Editing a minibinder against a Treponema restriction endonuclease

Target endonuclease: MEITFSDLKTKIDALLKQTSEEKIIPILQDIMHTLLSGYVFKIKGNKGVVTIDPIELEAYFFKDSCFEDDCVHRNEKQKNNFGRLYVHKTKNNHLKGGTRKGMDLCLSDSENYSLAFLIRSAYLDIRENNVEERLRICGPCLLTDEVFQKLKFDYKKEYDKLESQEVLIKEEKPETEFYLSSRINVNSNKKDEFLRMVRIEDNYFTGLKEIKKLKVFDKHKK

Starting binder, 91 residues: MSKKEKLAEEVIKFSREAEELAKKGFKAMDFSIRTRDKKTGKITIFKASIDLDDEDDIEEGEEIARNIFEAEDLDVESFSPTLRKKDEDDD

A model of the two together, with the target as the first chain:
């Protein structure tokens, strides 16, 4: 009997057994690789469907006494939120506006840890009235704006319609190259750790900050 | 002048305009580049936003546009910059 998202859940189980950063970082990278290589995030809107095909992810993981990344936000919102998107909010639980908008994919399903992945860049595949459109969005703020616009969701009044959906869909993707770096503009005790991964499947580098700092990700076991 | 050289000049114009507009108080420039894959004919619209108060962001925006214009497997069909005024965010 196959367990839903068994590849992700097996890796999260392995992650949660670790107590050293040295062992945690490679597992976080493997989870990012699993998401980038095998998953899309599908959202039903008022009139159509938006599918996010992630290109660039950043990992945000917090577990007491094991991995205490001091930039990780509210753990309570990420509890019981596995496979759903979280729209960035201020400390007062107000939606972030302007250039500070963003969305995370959440992979935490208990109160014992927080695990989320900021979507920095993605393809958007939009289907509405038998018309298909493909965008390549560079930047988490613009990505958030485009997703809400294409779903026809009012950002302030209807973000719950987005956050309430289970979005994870397994999808076979062509083999590509994967690259690692530190996270962009993070003020954290873990700022130097390689917790950003980028998927490159075309003949050119586009929309990627700090492109010269990318390190090839060597999938040990393929 | 070749098509490749004309595209490079568009990148230069983009960079120059972003810098001047930052001096005029605009906060962001969104750009949209419509492309067509030469082999498949598939249309992809690249979108990025540049913080005009951040010189590093302006340089990265220029690099993004140049890489798309110079890509061998893409035809560029249009380039559409759009300005945004200062955002008033809640904290």
């Amino acid at each position: 009997m196959e367990i839903t998202f068994s590849d992700l859940k097996t890796k999260i189980d392995a992650l949660l057994k670790q107590t050293s950063e040295e062992k945690i970082i490679p597992i976080l990278q493997d989870i990012m690789h699993t998401l980038l290589s095998g998953y899309v995030f599908k959202i039903k809107g008022n009139k159509g469907v938006v599918t996010i095909d992630p290109i660039e992810l950043e990992a945000y993981f917090f577990k007491d006494s094991c991995f205490e990344d001091d930039c990780v936000h509210r753990n309570e919102k990420q509890k019981n939120n596995f496979g759903r998107l979280y729209v960035h909010k201020t400390k007062n639980n107000h939606l972030k506006g302007g250039t500070r908008k963003g969305m995370d994919l959440c992979l935490s399903d208990s109160e014992n840890y927080s695990l989320a992945f900021l979507i920095r860049s993605a393809y958007l595949d939009i289907r509405e009235n038998n018309v298909e459109e493909r965008l390549r969005i560079c930047g988490p703020c613009l990505l958030t704006d485009e997703v809400f616009q294409k779903l026809k969701f009012d950002y302030k009044k209807e973000y719950d319609k987005l956050e309430s959906q289970e979005v994870l869909i397994k999808e076979e993707k062509p083999e590509t190259e994967f690259y690692l770096s530190s996270r962009i503009n993070v003020n954290s005790n873990k700022k130097d750790e390689f917790l950003r991964m980028v998927r490159i499947e075309d003949n050119y580098f586009t929309g990627l900050k700090e492109i010269k700092k990318l390190k090839v990700f060597d999938k040990h076991k393929k | 002048m070749s098509k490749k050289e004309k595209l490079a000049e568009e990148v230069i114009k983009f960079s120059r305009e972003a810098e001047e507009l930052a001096k005029k108080g605009f906060k962001a420039m969104d750009f949209s580049i419509r492309t067509r894959d030469k082999k498949t004919g598939k249309i992809t619209i690249f979108k990025a936003s540049i913080d005009l108060d951040d010189e590093d962001d302006i340089e990265e925006g220029e690099e993004i546009a140049r890489n798309i214009f110079e890509a061998e497997d893409l035809d560029v069909e249009s380039f559409s910059p759009t300005l945004r005024k200062k955002d008033e965010d809640d904290d």

The site centres on a target strand, E133 to C138, which pairs backbone to backbone with the binder's second strand. Around it lie a target helix bearing L142, D145 and E146, and target loops near T99 and from Y204 to K209. Below, residues are the binder's unless marked as the target's.

All structures and binding effects here are predictions; none come from measurements. Each mutant is made from and compared with the reference, the best design so far. Its edits carry forward only if it becomes the new reference.

Problem 1. Briefly: A48D with T82S, and binding?

Solution. The pair impairs predicted binding. A48 only grazes target C138 and L142, and T82 has no steady contact. The mutant cannot be placed reliably, so contacts offer no explanation.

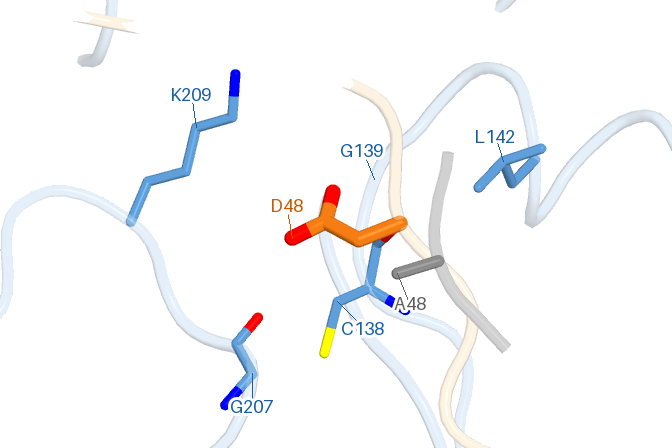
A48D near target C138, L142 and K209, with the old side chain gray, the new one orange and target residues blue. Dashes in these pictures mark polar contacts in a single prediction; the description keeps to bonds found in a majority of the models.

Problem 2. If the reference acquires K47R, A48S, E60G and E63D, which way does binding move?

Solution. Downward, the prediction says. R47 keeps the strand pairing and the salt bridge to target E146, but G60 gives up packing against target K209. Glycine may also loosen the binder's second helix.

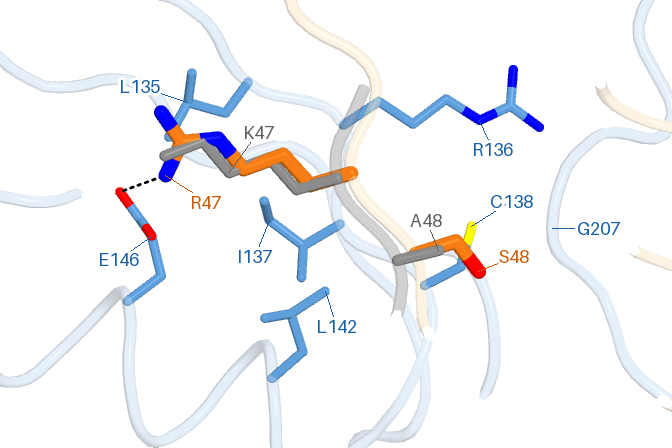
K47R and A48S near target R136, C138 and E146.

Problem 3. Will K47E and D89N let the binder engage the target more strongly?

Solution. No, far less strongly, as modelled. No reliable pose emerges. Replacing K47 with an acid plausibly turns its attraction to target E146 into repulsion, though D89N may contribute.

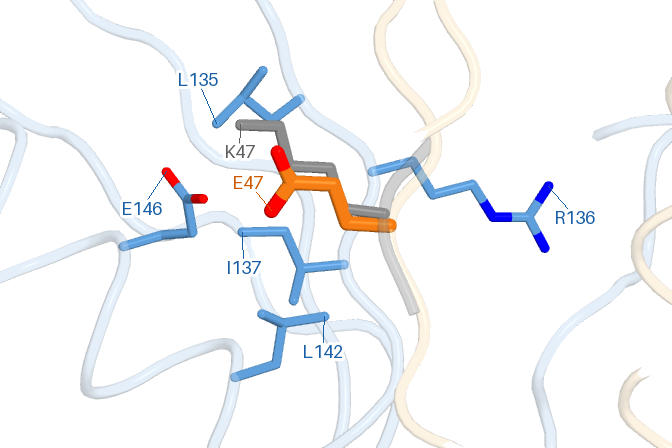
K47E near target I137 and E146.

Problem 4. Are A48K and F69I likely to strengthen binding?

Solution. Yes, the predicted gain is large, and this mutant becomes the reference. K48 packs against target C138, which alanine hardly reaches, and S49 gains a backbone hydrogen bond to the same residue. Longer strand pairing may explain the gain. Position 69 makes no steady contact, but could act through the fold.

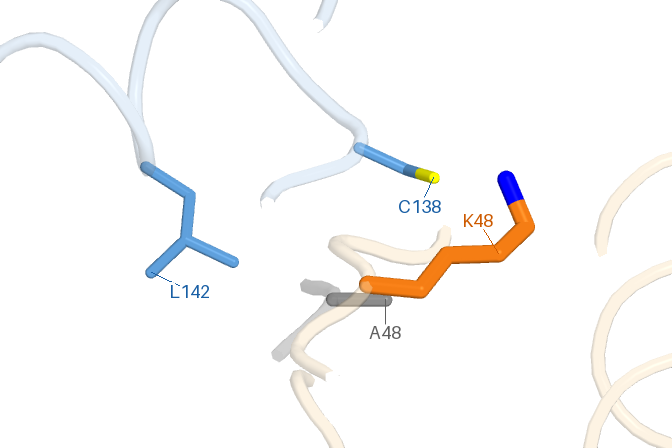
A48K near target C138 and L142.

Problem 5. The budget covers only mutants that improve binding. Does one with D56E, E60R, D73A and D89E qualify?

Solution. It doesn't; predicted binding is flat. R60 turns a like-charge encounter with target E210 into a salt bridge, but loses a hydrogen bond to target K209. Position 56 switches its salt bridge from target K209 to K213. The trades may cancel.

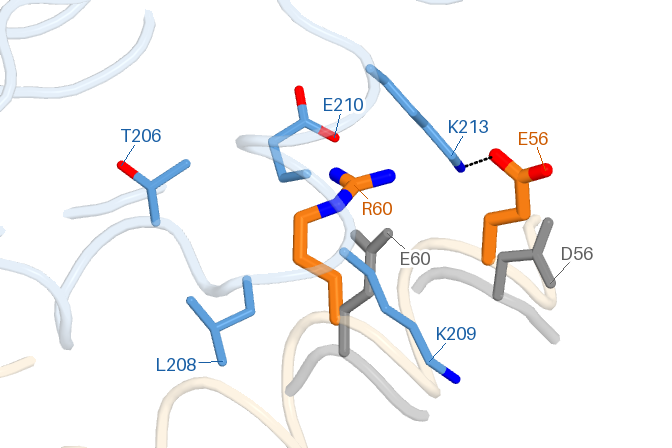
E60R and D56E near target K209, E210 and K213.

Problem 6. Briefly: what do F31I, K42R, I64L and K85P do to binding?

Solution. They improve it in the prediction, making this mutant the reference. On the second helix, L64 keeps contact with target F205 and adds target G207, whose backbone now hydrogen-bonds to K48. Leucine's shape may suit this loop better, though no edit is isolated. Positions 31 and 85 make no steady contact, and R42 sits near the like-charged target R134.

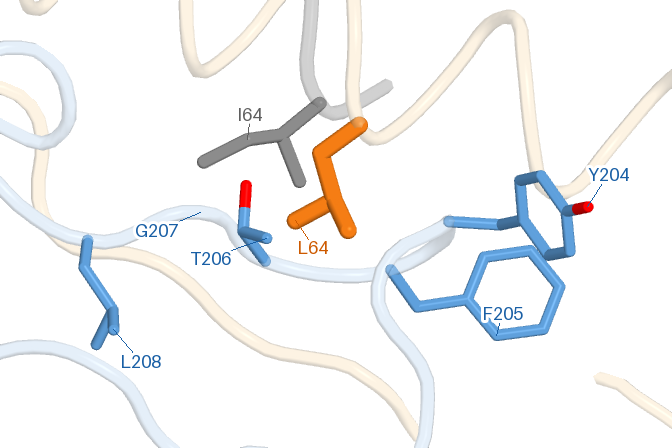
I64L near target F205, T206 and G207.

Problem 7. Suppose the reference acquires K47Y and D90L. Where does binding go?

Solution. Downward, as computed. Y47 adds packing against target I137 and L142 but loses the salt bridge to target E146. L90 loses the bridge to target R100, although D89 takes it up. Extra packing seems a poor substitute for charge pairing.

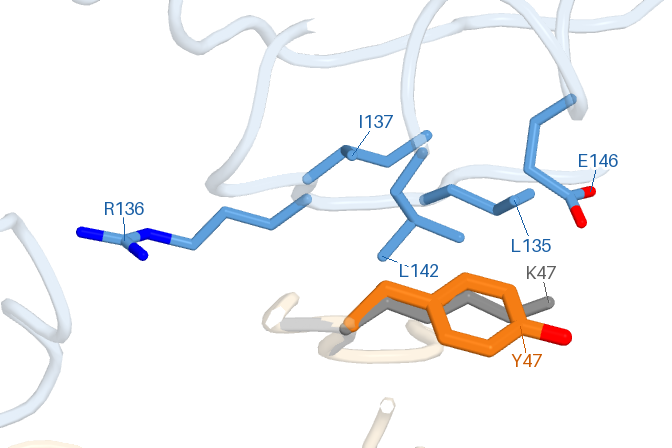
K47Y near target I137, L142 and E146.

Problem 8. Will D87E and D90W make the binder hold on more strongly?

Solution. No, it is expected to hold about as strongly. The binder's tail gives up hydrogen bonds to target T99 and the bridge to target R100, while W90 reaches target H94 and K156. This end appears adaptable.

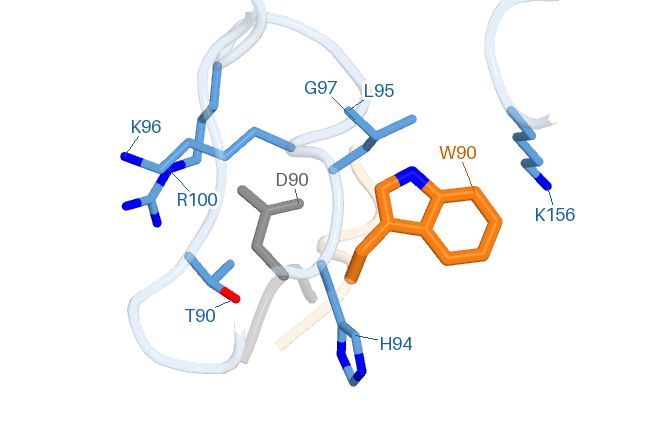
D90W near target H94, R100 and K156.

Problem 9. Is R42Y with K48L likely to strengthen binding?

Solution. No, it is predicted to weaken it greatly. Y42 removes a like charge near target R134, but L48 only brushes target C138 and loses the hydrogen bond to target G207. Lysine's reach and polar tip probably both matter.

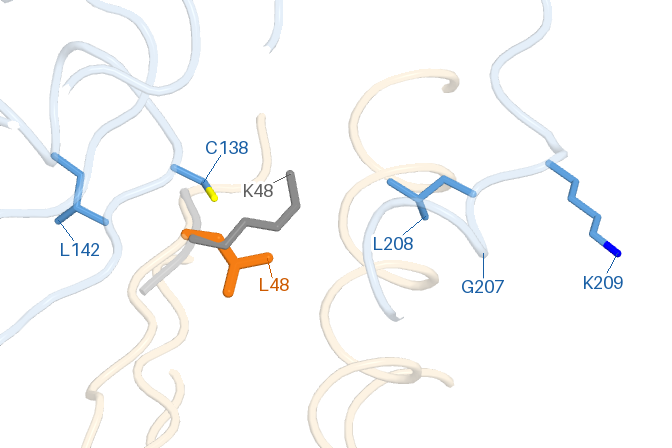
K48L near target C138, L142 and G207.

Problem 10. Only better binders get funded. Does the mutant with I68M, A71I, D87E and D91E qualify?

Solution. It doesn't; computed binding falls steeply. Positions 46, 68 and 71 all lose their packing against target F205. New contacts from E91 to target H94, L95 and K156 apparently cannot replace that hydrophobic cluster.

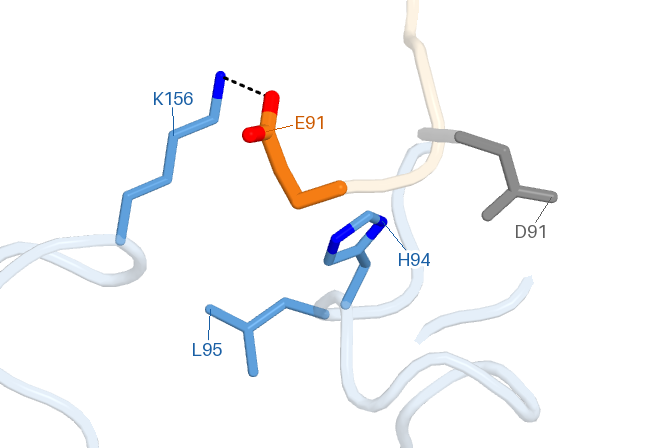
D91E near target H94, L95 and K156, with the old binder laid onto the new pose.

Problem 11. Briefly: I50V, D57K, L64T and V76I, and binding?

Solution. They greatly impair modelled binding. The smaller, polar T64 hydrogen-bonds to target F205 but loses target G207, as does K48. K57 leaves target K209, perhaps through repulsion. Positions 50 and 76 stay off the interface.

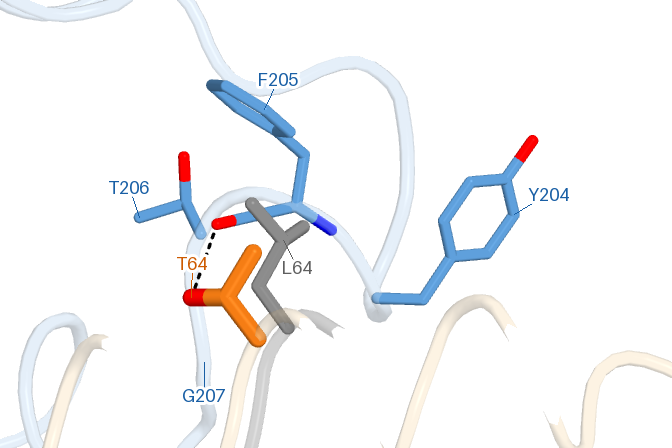
L64T near target F205 and G207.

Problem 12. If the reference takes on I45R and R84N, which way does binding move?

Solution. Far downward, by prediction. R45 keeps the backbone pairing, though it puts positive charge by an arginine-bearing target strand. N84 loses packing against target T99 and C141 and the salt bridge to target D145, a plausible cause.

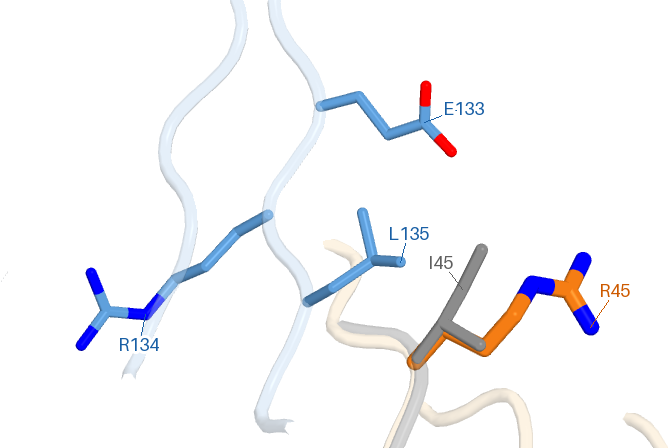
I45R near target E133, R134 and L135.

Problem 13. Will F46I, I68V, R84M and D90A let the binder engage more strongly?

Solution. No, less strongly, as computed. The smaller I46 and V68 no longer pack against target F205, and the salt bridges to target D145 and R100 disappear. Either kind of loss could be responsible.

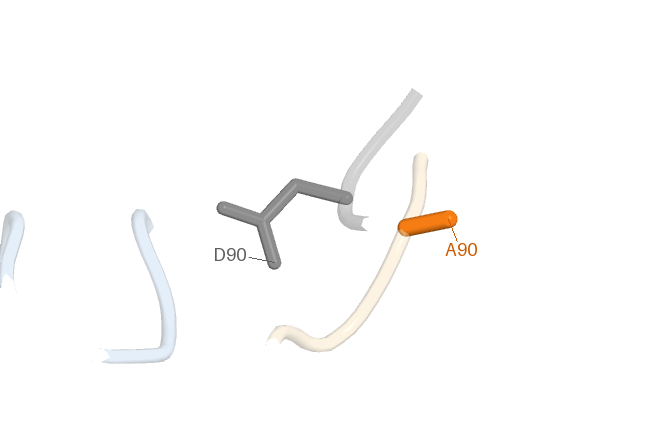
D90A, with the old binder laid onto the new pose and no target residue near enough to draw.

Problem 14. Are K27H, I45W, N67W and L74F likely to strengthen binding?

Solution. No, they are predicted to weaken it. The new rings find packing against target T99, L135 and Y204, but S49 loses its pairing with target C138, and D51 its bridge to target K209. The added bulk may shift the binder.

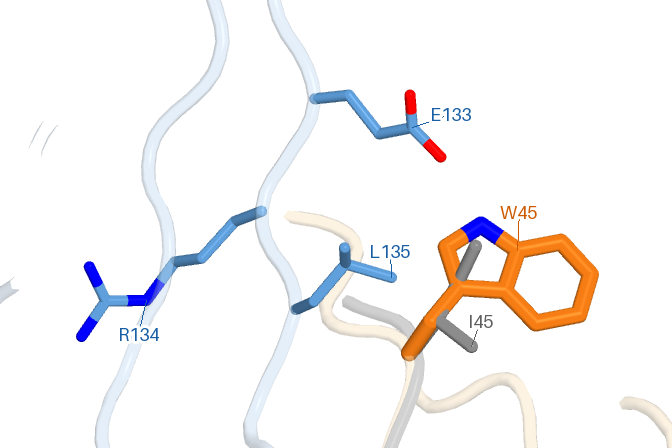
I45W near target E133, R134 and L135.

Problem 15. With a budget for improvements only, does R42K with I45V qualify?

Solution. It doesn't; expected binding is about level. K42 makes no steady contact, and V45 keeps the hydrogen bonds to target R134 and R136. These use the backbone, and valine, like isoleucine, suits a strand, which may explain the tolerance.

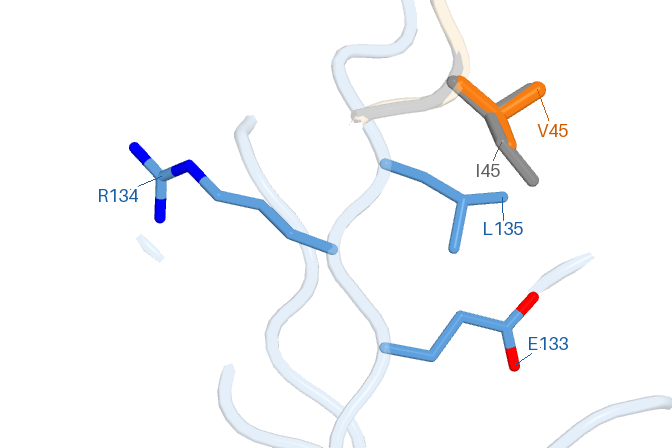
I45V near target E133, R134 and L135.

Problem 16. Briefly: how do R42K, K48D, D57Q and L64T affect binding?

Solution. They impair predicted binding severely. D48 forms a salt bridge with target K209 but abandons target C138 and G207, and S49 loses its backbone pairing. T64 and Q57 keep their packing, so suspicion falls on position 48, without proof.

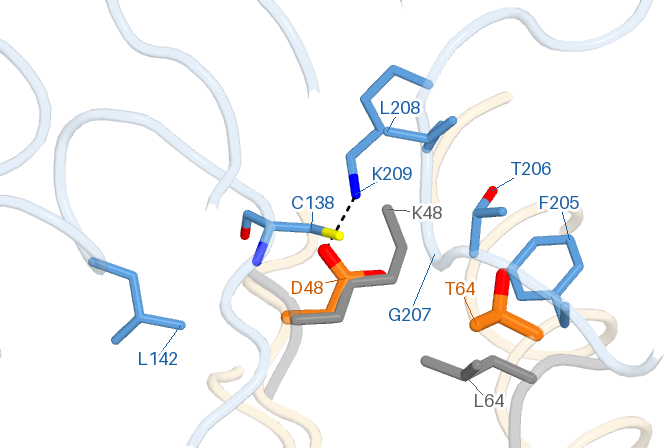
K48D and L64T near target C138, F205, G207 and K209.

Problem 17. Imagine the reference with I45M, D57H, E60F and L74V. Where does binding go?

Solution. Sharply downward, as modelled. M45 adds packing against target L135, but H57 loses target K209, F60 loses target T206, G207 and I211, and V74 trades target F205 for Y204. The helix's acids seem better suited to this loop than rings are.

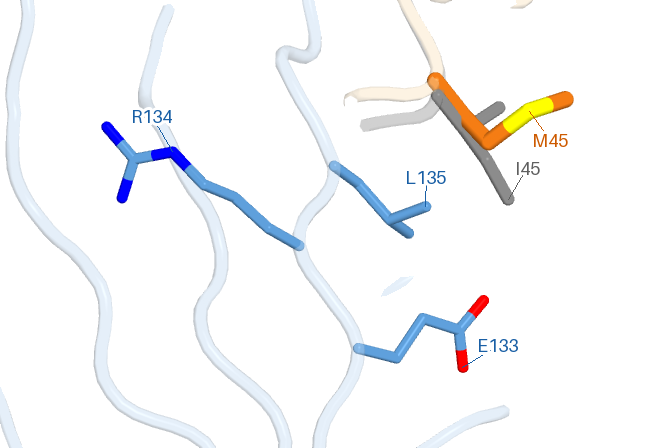
I45M near target E133, R134 and L135.

Problem 18. Will D57Y and L64T let the binder engage more strongly?

Solution. No, the prediction is for far weaker binding. Y57 loses target K209, T64 scarcely reaches target F205, and K48 and S49 lose their hydrogen bonds to target G207 and C138, respectively. Helix edits appear able to unsettle the strand too.

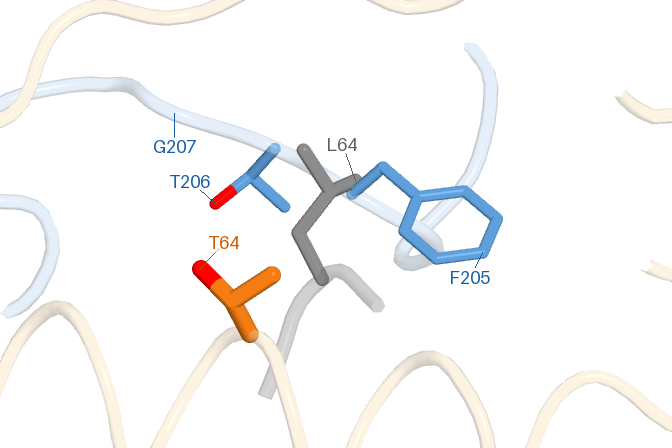
L64T near target F205, T206 and G207.

The best design overall is mutant 6, predicted to bind far better than the start. It carries A48K and F69I, plus F31I, K42R, I64L and K85P.

Final sequence: MSKKEKLAEEVIKFSREAEELAKKGFKAMDISIRTRDKKTGRITIFKKSIDLDDEDDIEEGEELARNIIEAEDLDVESFSPTLRPKDEDDD

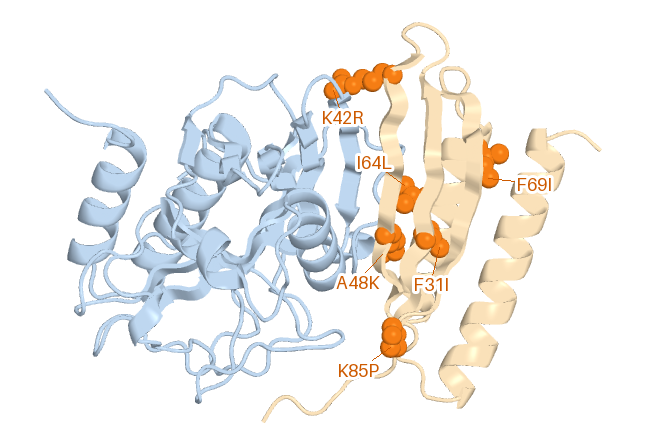
The final complex, with the target pale blue, the binder pale orange and side chains that differ from the start as orange spheres.

The predictions favor a binder strand, positions 45 to 49, paired with target R134, R136 and C138. Position 45 accepts isoleucine or valine. Lysine is favored both at 47, facing target E146, and at 48, reaching target C138 and G207. Hydrophobic F46, L64, I68, A71 and L74 gather around target F205. Acids at 51, 54 and 57 suit target K209, E60 hydrogen-bonds to target T206, and R84 pairs with target D145. The tail at 87 and 90 is more forgiving.

The predictions argue against removing the positive charge at 47, 48 or 84, placing threonine at 64, or disturbing the cluster around target F205. Because every mutant combines edits, each of these preferences remains an inference.